Side-chain edits in a nanobody designed against U19-ctenitoxin-Pn1a

The target, U19-ctenitoxin-Pn1a from Ctenidae: QWIPGQSCTNADCGEGQCCTGGSYNRHCQSLSDDGKPCQRPNKYDEYKFGCPCKEGLMCQVINYCQKK

The starting nanobody, numbered sequentially along the chain: QVQLVESGGGLVQAGGSLRLSCAASGFTEDINYLRWYRQAPGKEREWVAAIRFADDETYYADSVKGRFTISRDNAKNTVYLQMNSLKPEDTAVYYCNVRSWYDDTSLRTYWGQGTQVTVSA

Backbone model:
């Protein structure tokens, strides 16, 4: 649905992705894997510096994904 | 236990209308948004419409803009997809999908079982 080079919205991205980036570079990106940097989920599902973690993982206080 | 139950599918002639419902129950988490997807035989699942629960902002795929309307009834925890001016190309199984978050660390994703929409010429 979403095309690279086109700005995304929360709804555009695939089920394993989030819409992230700054004002000029919003893009769909895969949710973060175990041990990778993450951004915590929020009620608007809007991100700037990465994505939340894949299901089954937690974005810990140090902003890295870990298993529960 | 979390459940998403779609209903309202059926057989309709081109130009007709249907209203789909997605009833969400058992959620103890906050819902980010509810999305409708559809999948026709032999095709990939495609996104159709979404509503963000924080502010009721709505979003539509280009192929359905002006024909479909997503709305929500907070009292019933139900989201609707009003489908007007239906075309044979809209024939598909329609799924609702919820993305929610559990506290401030985790996302969860839930899918319904789907409801068949068939639009005859």
């Amino acid at each position: 649905q979403w095309i690279p080079g086109q700005s995304c919205t929360n709804a555009d991205c695939g089920e394993g992705q989030c819409c992230t980036g700054g004002s000029y570079n919003r893009h769909c990106q895969s949710l973060s894997d175990d041990g990778k940097p993450c951004q915590r989920p929020n009620k608007y599902d809007e991100y700037k510096f990465g994505c939340p973690c894949k299901e089954g993982l937690m974005c810990q206080v140090i902003n890295y994904c870990q298993k529960k | 236990q979390v459940q998403l139950v779609e209903s309202g599918g059926g057989l309709v002639q081109a130009g007709g209308s249907l209203r789909l419902s997605c009833a969400a129950s058992g959620f103890t988490e906050d819902i980010n948004y509810l999305r409708w997807y559809r999948q026709a035989p032999g095709k990939e699942r495609e996104w159709v419409a979404a509503i963000r629960f924080a502010d009721d902002e709505t979003y539509y795929a280009d192929s359905v803009k002006g024909r479909f309307t997503i709305s929500r009834d907070n009292a019933k925890n139900t989201v609707y997809l009003q489908m007007n001016s239906l075309k044979p190309e809209d024939t598909a199984v329609y799924y609702c999908n919820v993305r929610s978050w559990y506290d401030d660390t985790s996302l969860r994703t839930y899918w319904g079982q789907g409801t068949q929409v068939t639009v005859s010429a």

All structures and effects reported here are a structural model's predictions, plausible but never verified by measurement.

1. The first variant combined R99K and S106N in CDR3. R99 had formed a salt bridge with target D45 and hydrogen-bonded to the backbone of target E15 and Q17, while S106 made only glancing contacts. Binding-wise, the variant was predicted to be essentially unchanged, and the starting sequence remained the working design. Lysine lost the hydrogen bonds but kept the salt bridge, suggesting that positive charge mattered more here.

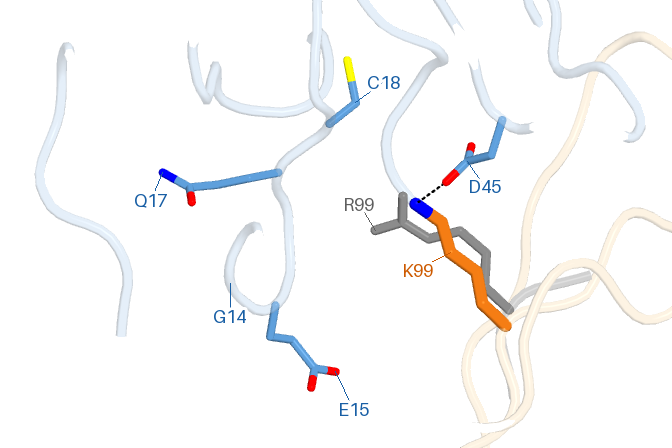
R99K near target E15, Q17 and D45, with the old side chain gray, the new one orange and target residues blue. Dashes in these pictures mark polar contacts in a single prediction; the text counts only contacts that most of the models share.

2. W101R, S106D, L107F and R108F altered CDR3 together. W101 had rested on target P41, N42 and K43, L107 on target L31, P41 and P52, and R108 near the like-charged target K68. Following these edits, the binder was predicted to bind more weakly, and they were dropped. No reliable pose emerged, though arginine beside target K43 or a bulky ring at 107 may have fitted poorly.

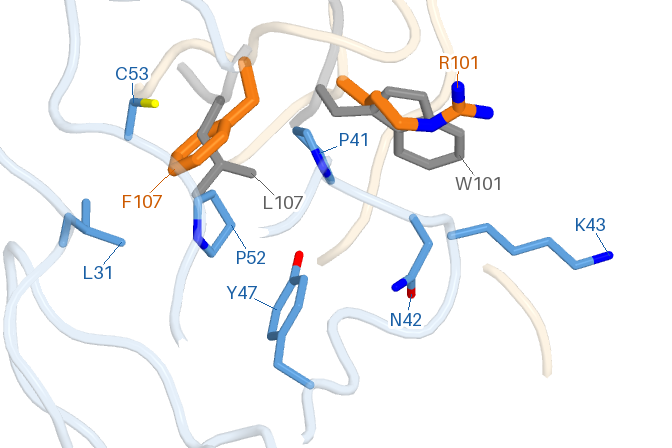
L107F and W101R with target L31, P41, K43 and P52.

3. D104S changed a CDR3 residue that grazed target R40 and P41, and L107I reshaped the side chain lying against target L31, P41 and P52. The predicted change in binding was an increase, and this variant became the working design. Both new residues touched the same partners as before, so the contacts did not explain the gain.

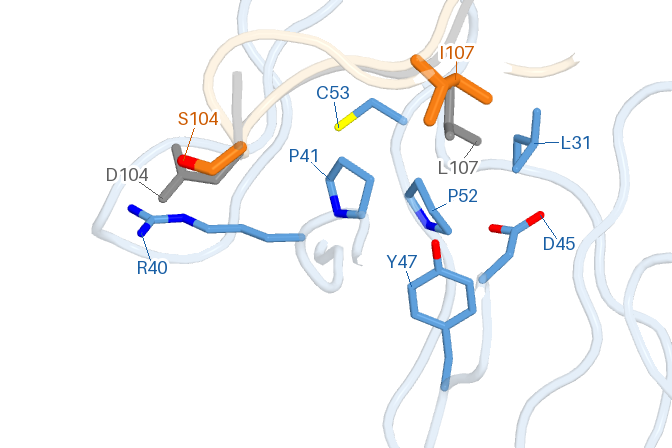
L107I and D104S with target L31, R40, P41 and P52.

4. Y33L, F53L, A54V and W101P spanned all three CDRs. Y33 had lain against target N10, A11 and D45, A54 against target K43 and Y44, and W101 along target P41 to K43; F53 had no lasting contact. Assessed for binding, the variant was predicted to roughly match the working design, and was not kept. L33 only brushed target D45, V54 kept alanine's partners, and P101 retained only target P41. Neither large ring, at 33 or 101, seemed essential, although new contacts from binder R35, Y102 and D103 may have compensated.

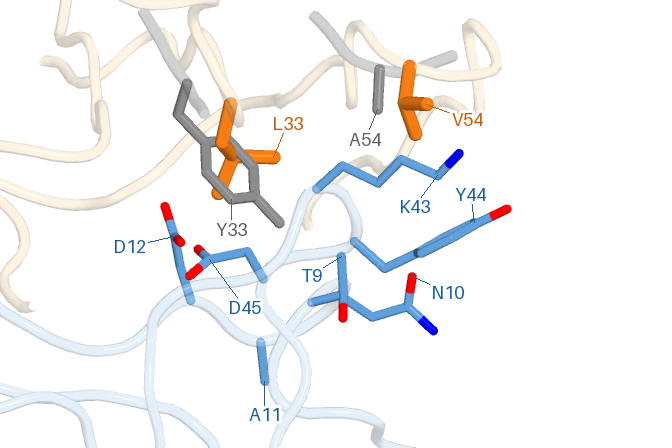
Y33L and A54V with target N10, A11, K43, Y44 and D45.

5. R35N shortened a CDR1 side chain that hydrogen-bonded to the backbone of target N10, and S104G removed one that skimmed target R40 and P41. After these edits, the binder was expected to hold the target far more loosely than the working design, which stayed in place. The model found no dependable pose. Asparagine may have been too short to reach the target backbone, but a more flexible CDR3 could also have contributed.

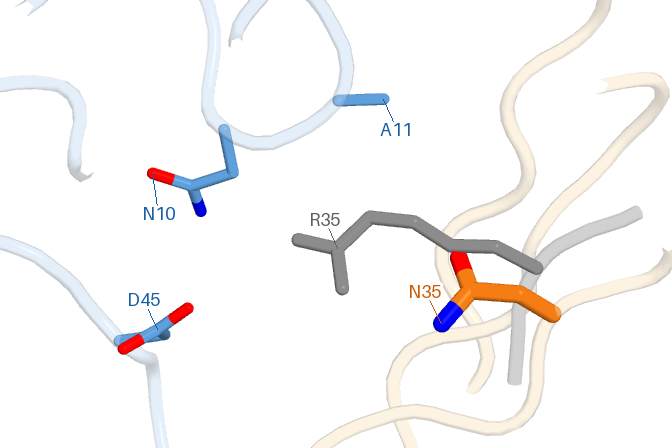
R35N with target N10, A11 and D45.

6. N32T in CDR1 was paired with R52L in CDR2. N32 had hydrogen-bonded to the backbone of target N42 and touched target D45. R52 had lain against target Y44, hydrogen-bonded to its backbone and formed a salt bridge with target E46. In binding terms, the variant was predicted to be about level, and the working design stood. These polar bonds disappeared, but T32 still met target D45 and L52 still covered target Y44, so packing was probably much of what these positions supplied.

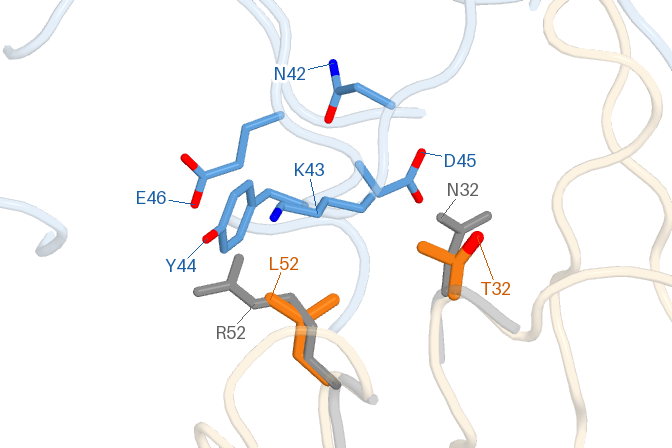
N32T and R52L with target N42, Y44, D45 and E46.

7. Y33P, R35N, Y59F and S106G came together. Y33, R35 and CDR2 residue Y59 had all engaged the target's T9 to A11 stretch, while S106 hydrogen-bonded to the backbone of target L57. Following these edits, modelled binding was much weaker, and none was retained. The binder could not be placed with confidence. A second large loss involving R35N cast suspicion on that edit, though proline might also have distorted CDR1.

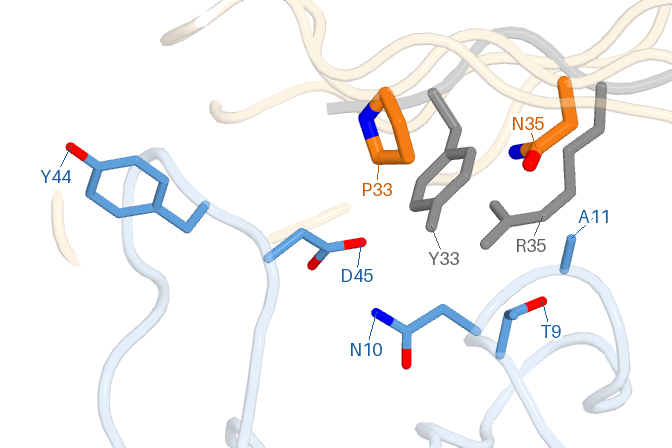
Y33P and R35N with target T9, N10, A11 and D45.

8. This variant carried Y33F, A54L, R99S and S104R. Y33 and R99 had both contacted target D45, A54 had sat against target K43 and Y44, and S104 had lain near target R40. The computed change in binding was a large decrease, and the variant was discarded. With no trustworthy pose, the cause was uncertain: serine could not replace the charge at 99, and arginine at 104 might have been repelled by target R40.

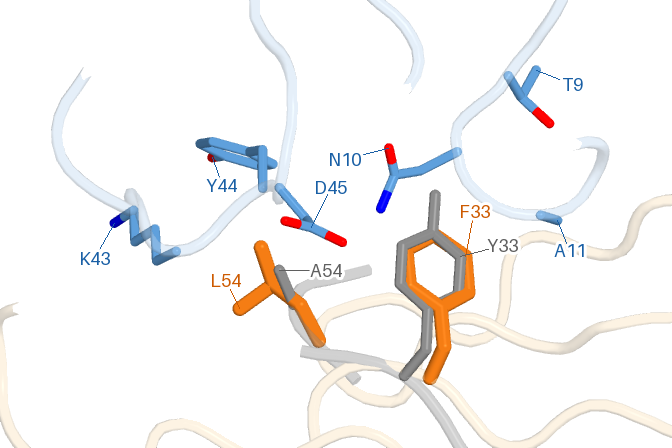
Y33F and A54L with target N10, A11, K43, Y44 and D45.

9. R99Y replaced the arginine that engaged target D45 and the backbone of target Q17, and S106G removed the serine bonded to the backbone of target L57. The variant was predicted to bind far less strongly than the working design, and was set aside. Again no pose was convincing. The result fitted a need for positive charge at 99, although S106G had also accompanied the loss in variant 7.

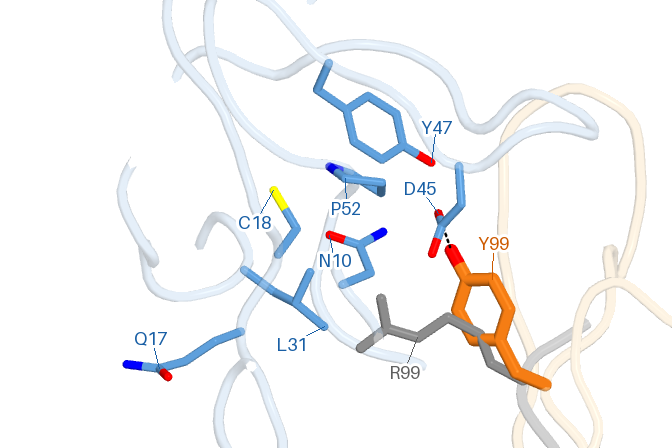
R99Y with target Q17, D45 and Y47.

10. N32V and W101I introduced branched, nonpolar side chains. N32 had touched target D45 and bonded to the backbone of target N42, while W101 had covered target P41, N42 and K43. After these edits, the binder was predicted to hold on far more tightly, and the variant became the working design. V32 still met target D45, and I101 rested on target P41 and N42. Binder R35 gained a hydrogen bond to the backbone of target C13 and binder D55 reached target Y44, while binder T105 let go of target C59. The compact pair may have seated the binder better, but neither edit was tested alone.

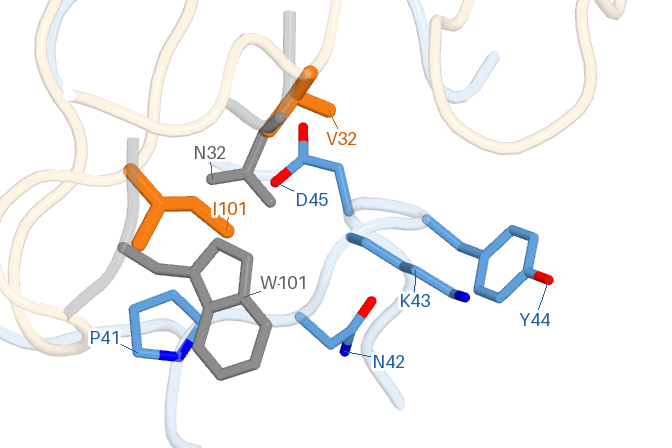
W101I and N32V with target P41, N42, K43 and D45.

11. R52G and D55S trimmed two CDR2 side chains that lay against target Y44, R52 also pairing with target E46. Binding-wise, the variant was predicted to be severely impaired, and it was rejected. Neither new residue kept a lasting contact, and binder R35 lost its bonds to target A11 and C13. Since leucine had been tolerated at 52, uncovering target Y44 was a likelier cause than losing the salt bridge.

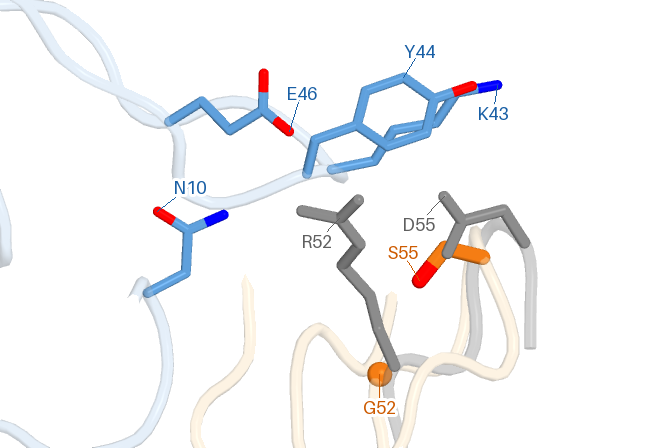
R52G and D55S with target Y44 and E46.

12. A54V enlarged the CDR2 residue against target K43 and Y44, and T109D placed an acid at the CDR3 position touching target E15. Following these edits, the binder was expected to bind about as strongly as before, so the working design was retained. Both residues kept their partners. Valine apparently fitted, as in variant 4, and the like charges brought no evident penalty.

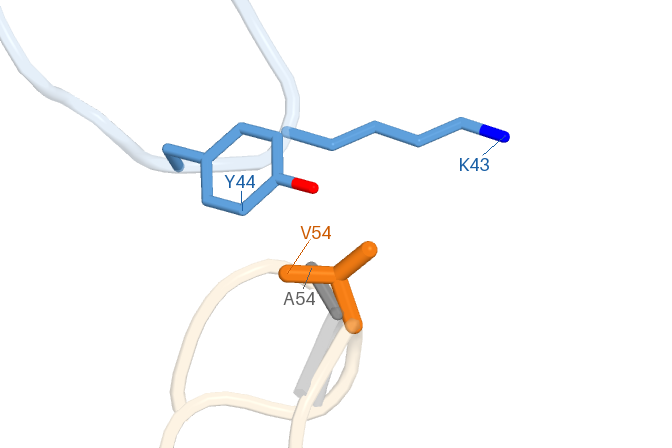
A54V with target K43 and Y44.

13. Y59L, I101Q, D103W and T109K were applied together. Y59 had rested on target A11, I101 on target P41 and N42, and T109 on target E15, while D103 formed a salt bridge with target K68. Predicted binding showed a steep decrease, and the edits were abandoned. L59 and W103 made only faint contacts, Q101 kept only target P41, and K109 bonded to the backbone of target G14. The lost salt bridge and thinner packing probably outweighed that new bond.

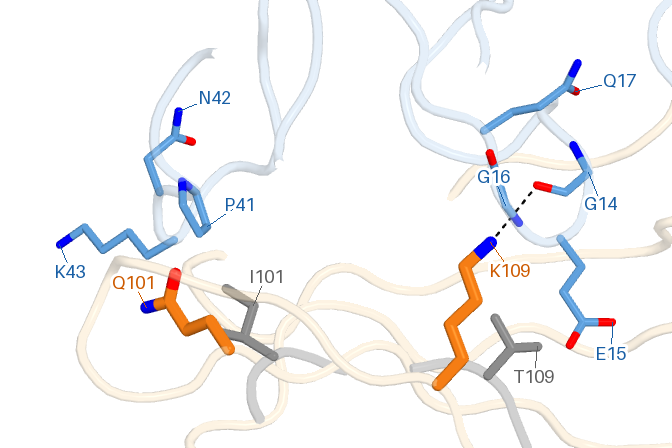
I101Q and T109K with target G14, E15, P41 and N42.

14. V32F, Y33T, R35W and R99K changed the three binder residues touching target D45, along with R35, which bonded to the backbone of target A11 and C13. Compared with the working design, the variant was predicted to bind much less strongly, and was not adopted. F32 added contact with target K43 and K99 kept the salt bridge, but T33 scarcely reached target D45 and W35 merely leaned on target A11. Because R99K had been tolerated earlier, the CDR1 edits, particularly the loss of R35's hydrogen bonds, seemed the likelier cause.

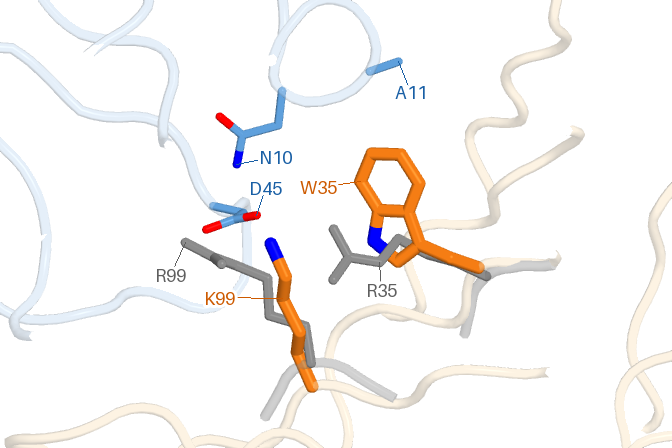
R99K and R35W with target N10, A11 and D45, the old binder laid onto the new pose.

15. Y33W, R99P, I101W and T105G affected both CDR1 and CDR3. Y33 and R99 had met target D45, I101 target P41 and N42, and T105 target M58 and K68. After these edits, the binder's modelled hold was far looser, and the working design was kept. The pose changed, with W33 moving to target P4 and G5, W101 finding no steady partner, and P99 and G105 making only slight contact. Losing the salt bridge to target D45 plausibly helped dislodge the binder.

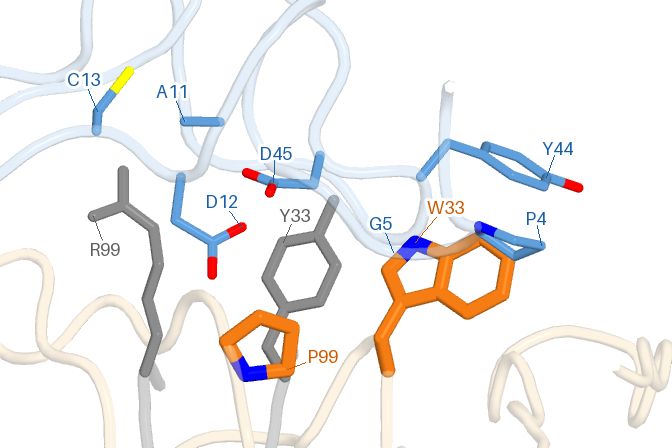
Y33W and R99P with target P4, G5, D12 and D45.

16. D30E, Y33L, T105S and T109D were combined. D30 had lacked a stable contact, Y33 had lain on target N10, A11 and D45, and T109 on target E15; T105 had touched target M58 and hydrogen-bonded to target K68. In binding terms, the variant was predicted to be improved, and it became the working design. E30 and L33 touched the target only lightly, and D109 stayed against target E15. S105 formed a backbone-to-backbone hydrogen bond with target C53, bonded to the backbone of target C59, and nestled against target M58 and C59. Serine's smaller size may have allowed this approach, although no variant isolated it.

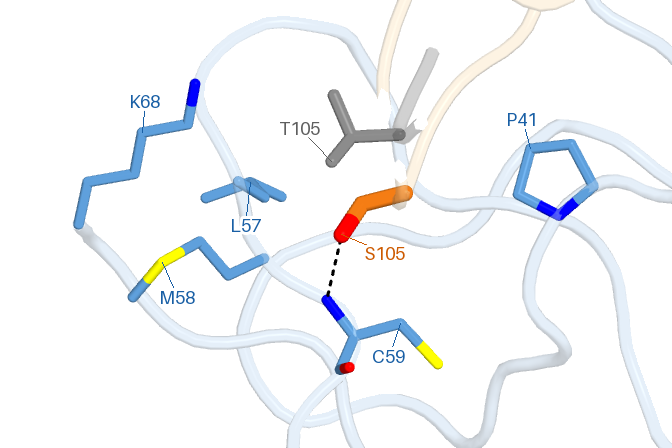
T105S with target M58, C59 and K68.

The best design overall was variant 16, which carried D30E, N32V, Y33L, W101I, D104S, T105S, L107I and T109D. It was predicted to bind far better than the starting nanobody, through a confidently modelled interface.

Its sequence: QVQLVESGGGLVQAGGSLRLSCAASGFTEEIVLLRWYRQAPGKEREWVAAIRFADDETYYADSVKGRFTISRDNAKNTVYLQMNSLKPEDTAVYYCNVRSIYDSSSIRDYWGQGTQVTVSA

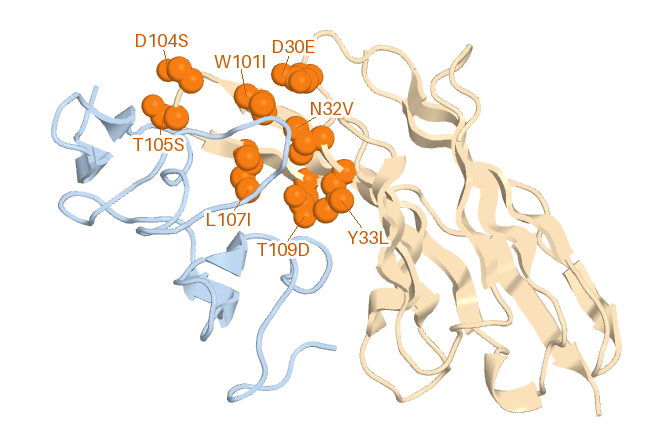
The final complex, with the target pale blue, the binder pale orange and side chains differing from the start as orange spheres.

Taken together, the predictions favored arginine at binder position 35, bonding to the backbone of target A11 and C13, and a positive residue at 99, facing target D45. Position 52 appeared to need enough bulk to cover target Y44, whether arginine or leucine. Compact nonpolar side chains suited 32, 101 and 107, against target D45, P41 and the L31–P52 patch respectively, and serine at 105 suited the backbone around target C53 and C59. In the best model, binder D103 and R108 also paired with target K68 and E55, while Y59 and framework residues W47 and W111 engaged the target between T9 and E15.

The predictions argued against replacing R35, removing the charge at 99, or stripping CDR2 of its contact with target Y44. Glycine at 52 or at 104 to 106 appeared only in variants with much weaker predicted binding. Since every variant combined several edits, these preferences remained inferences about individual positions.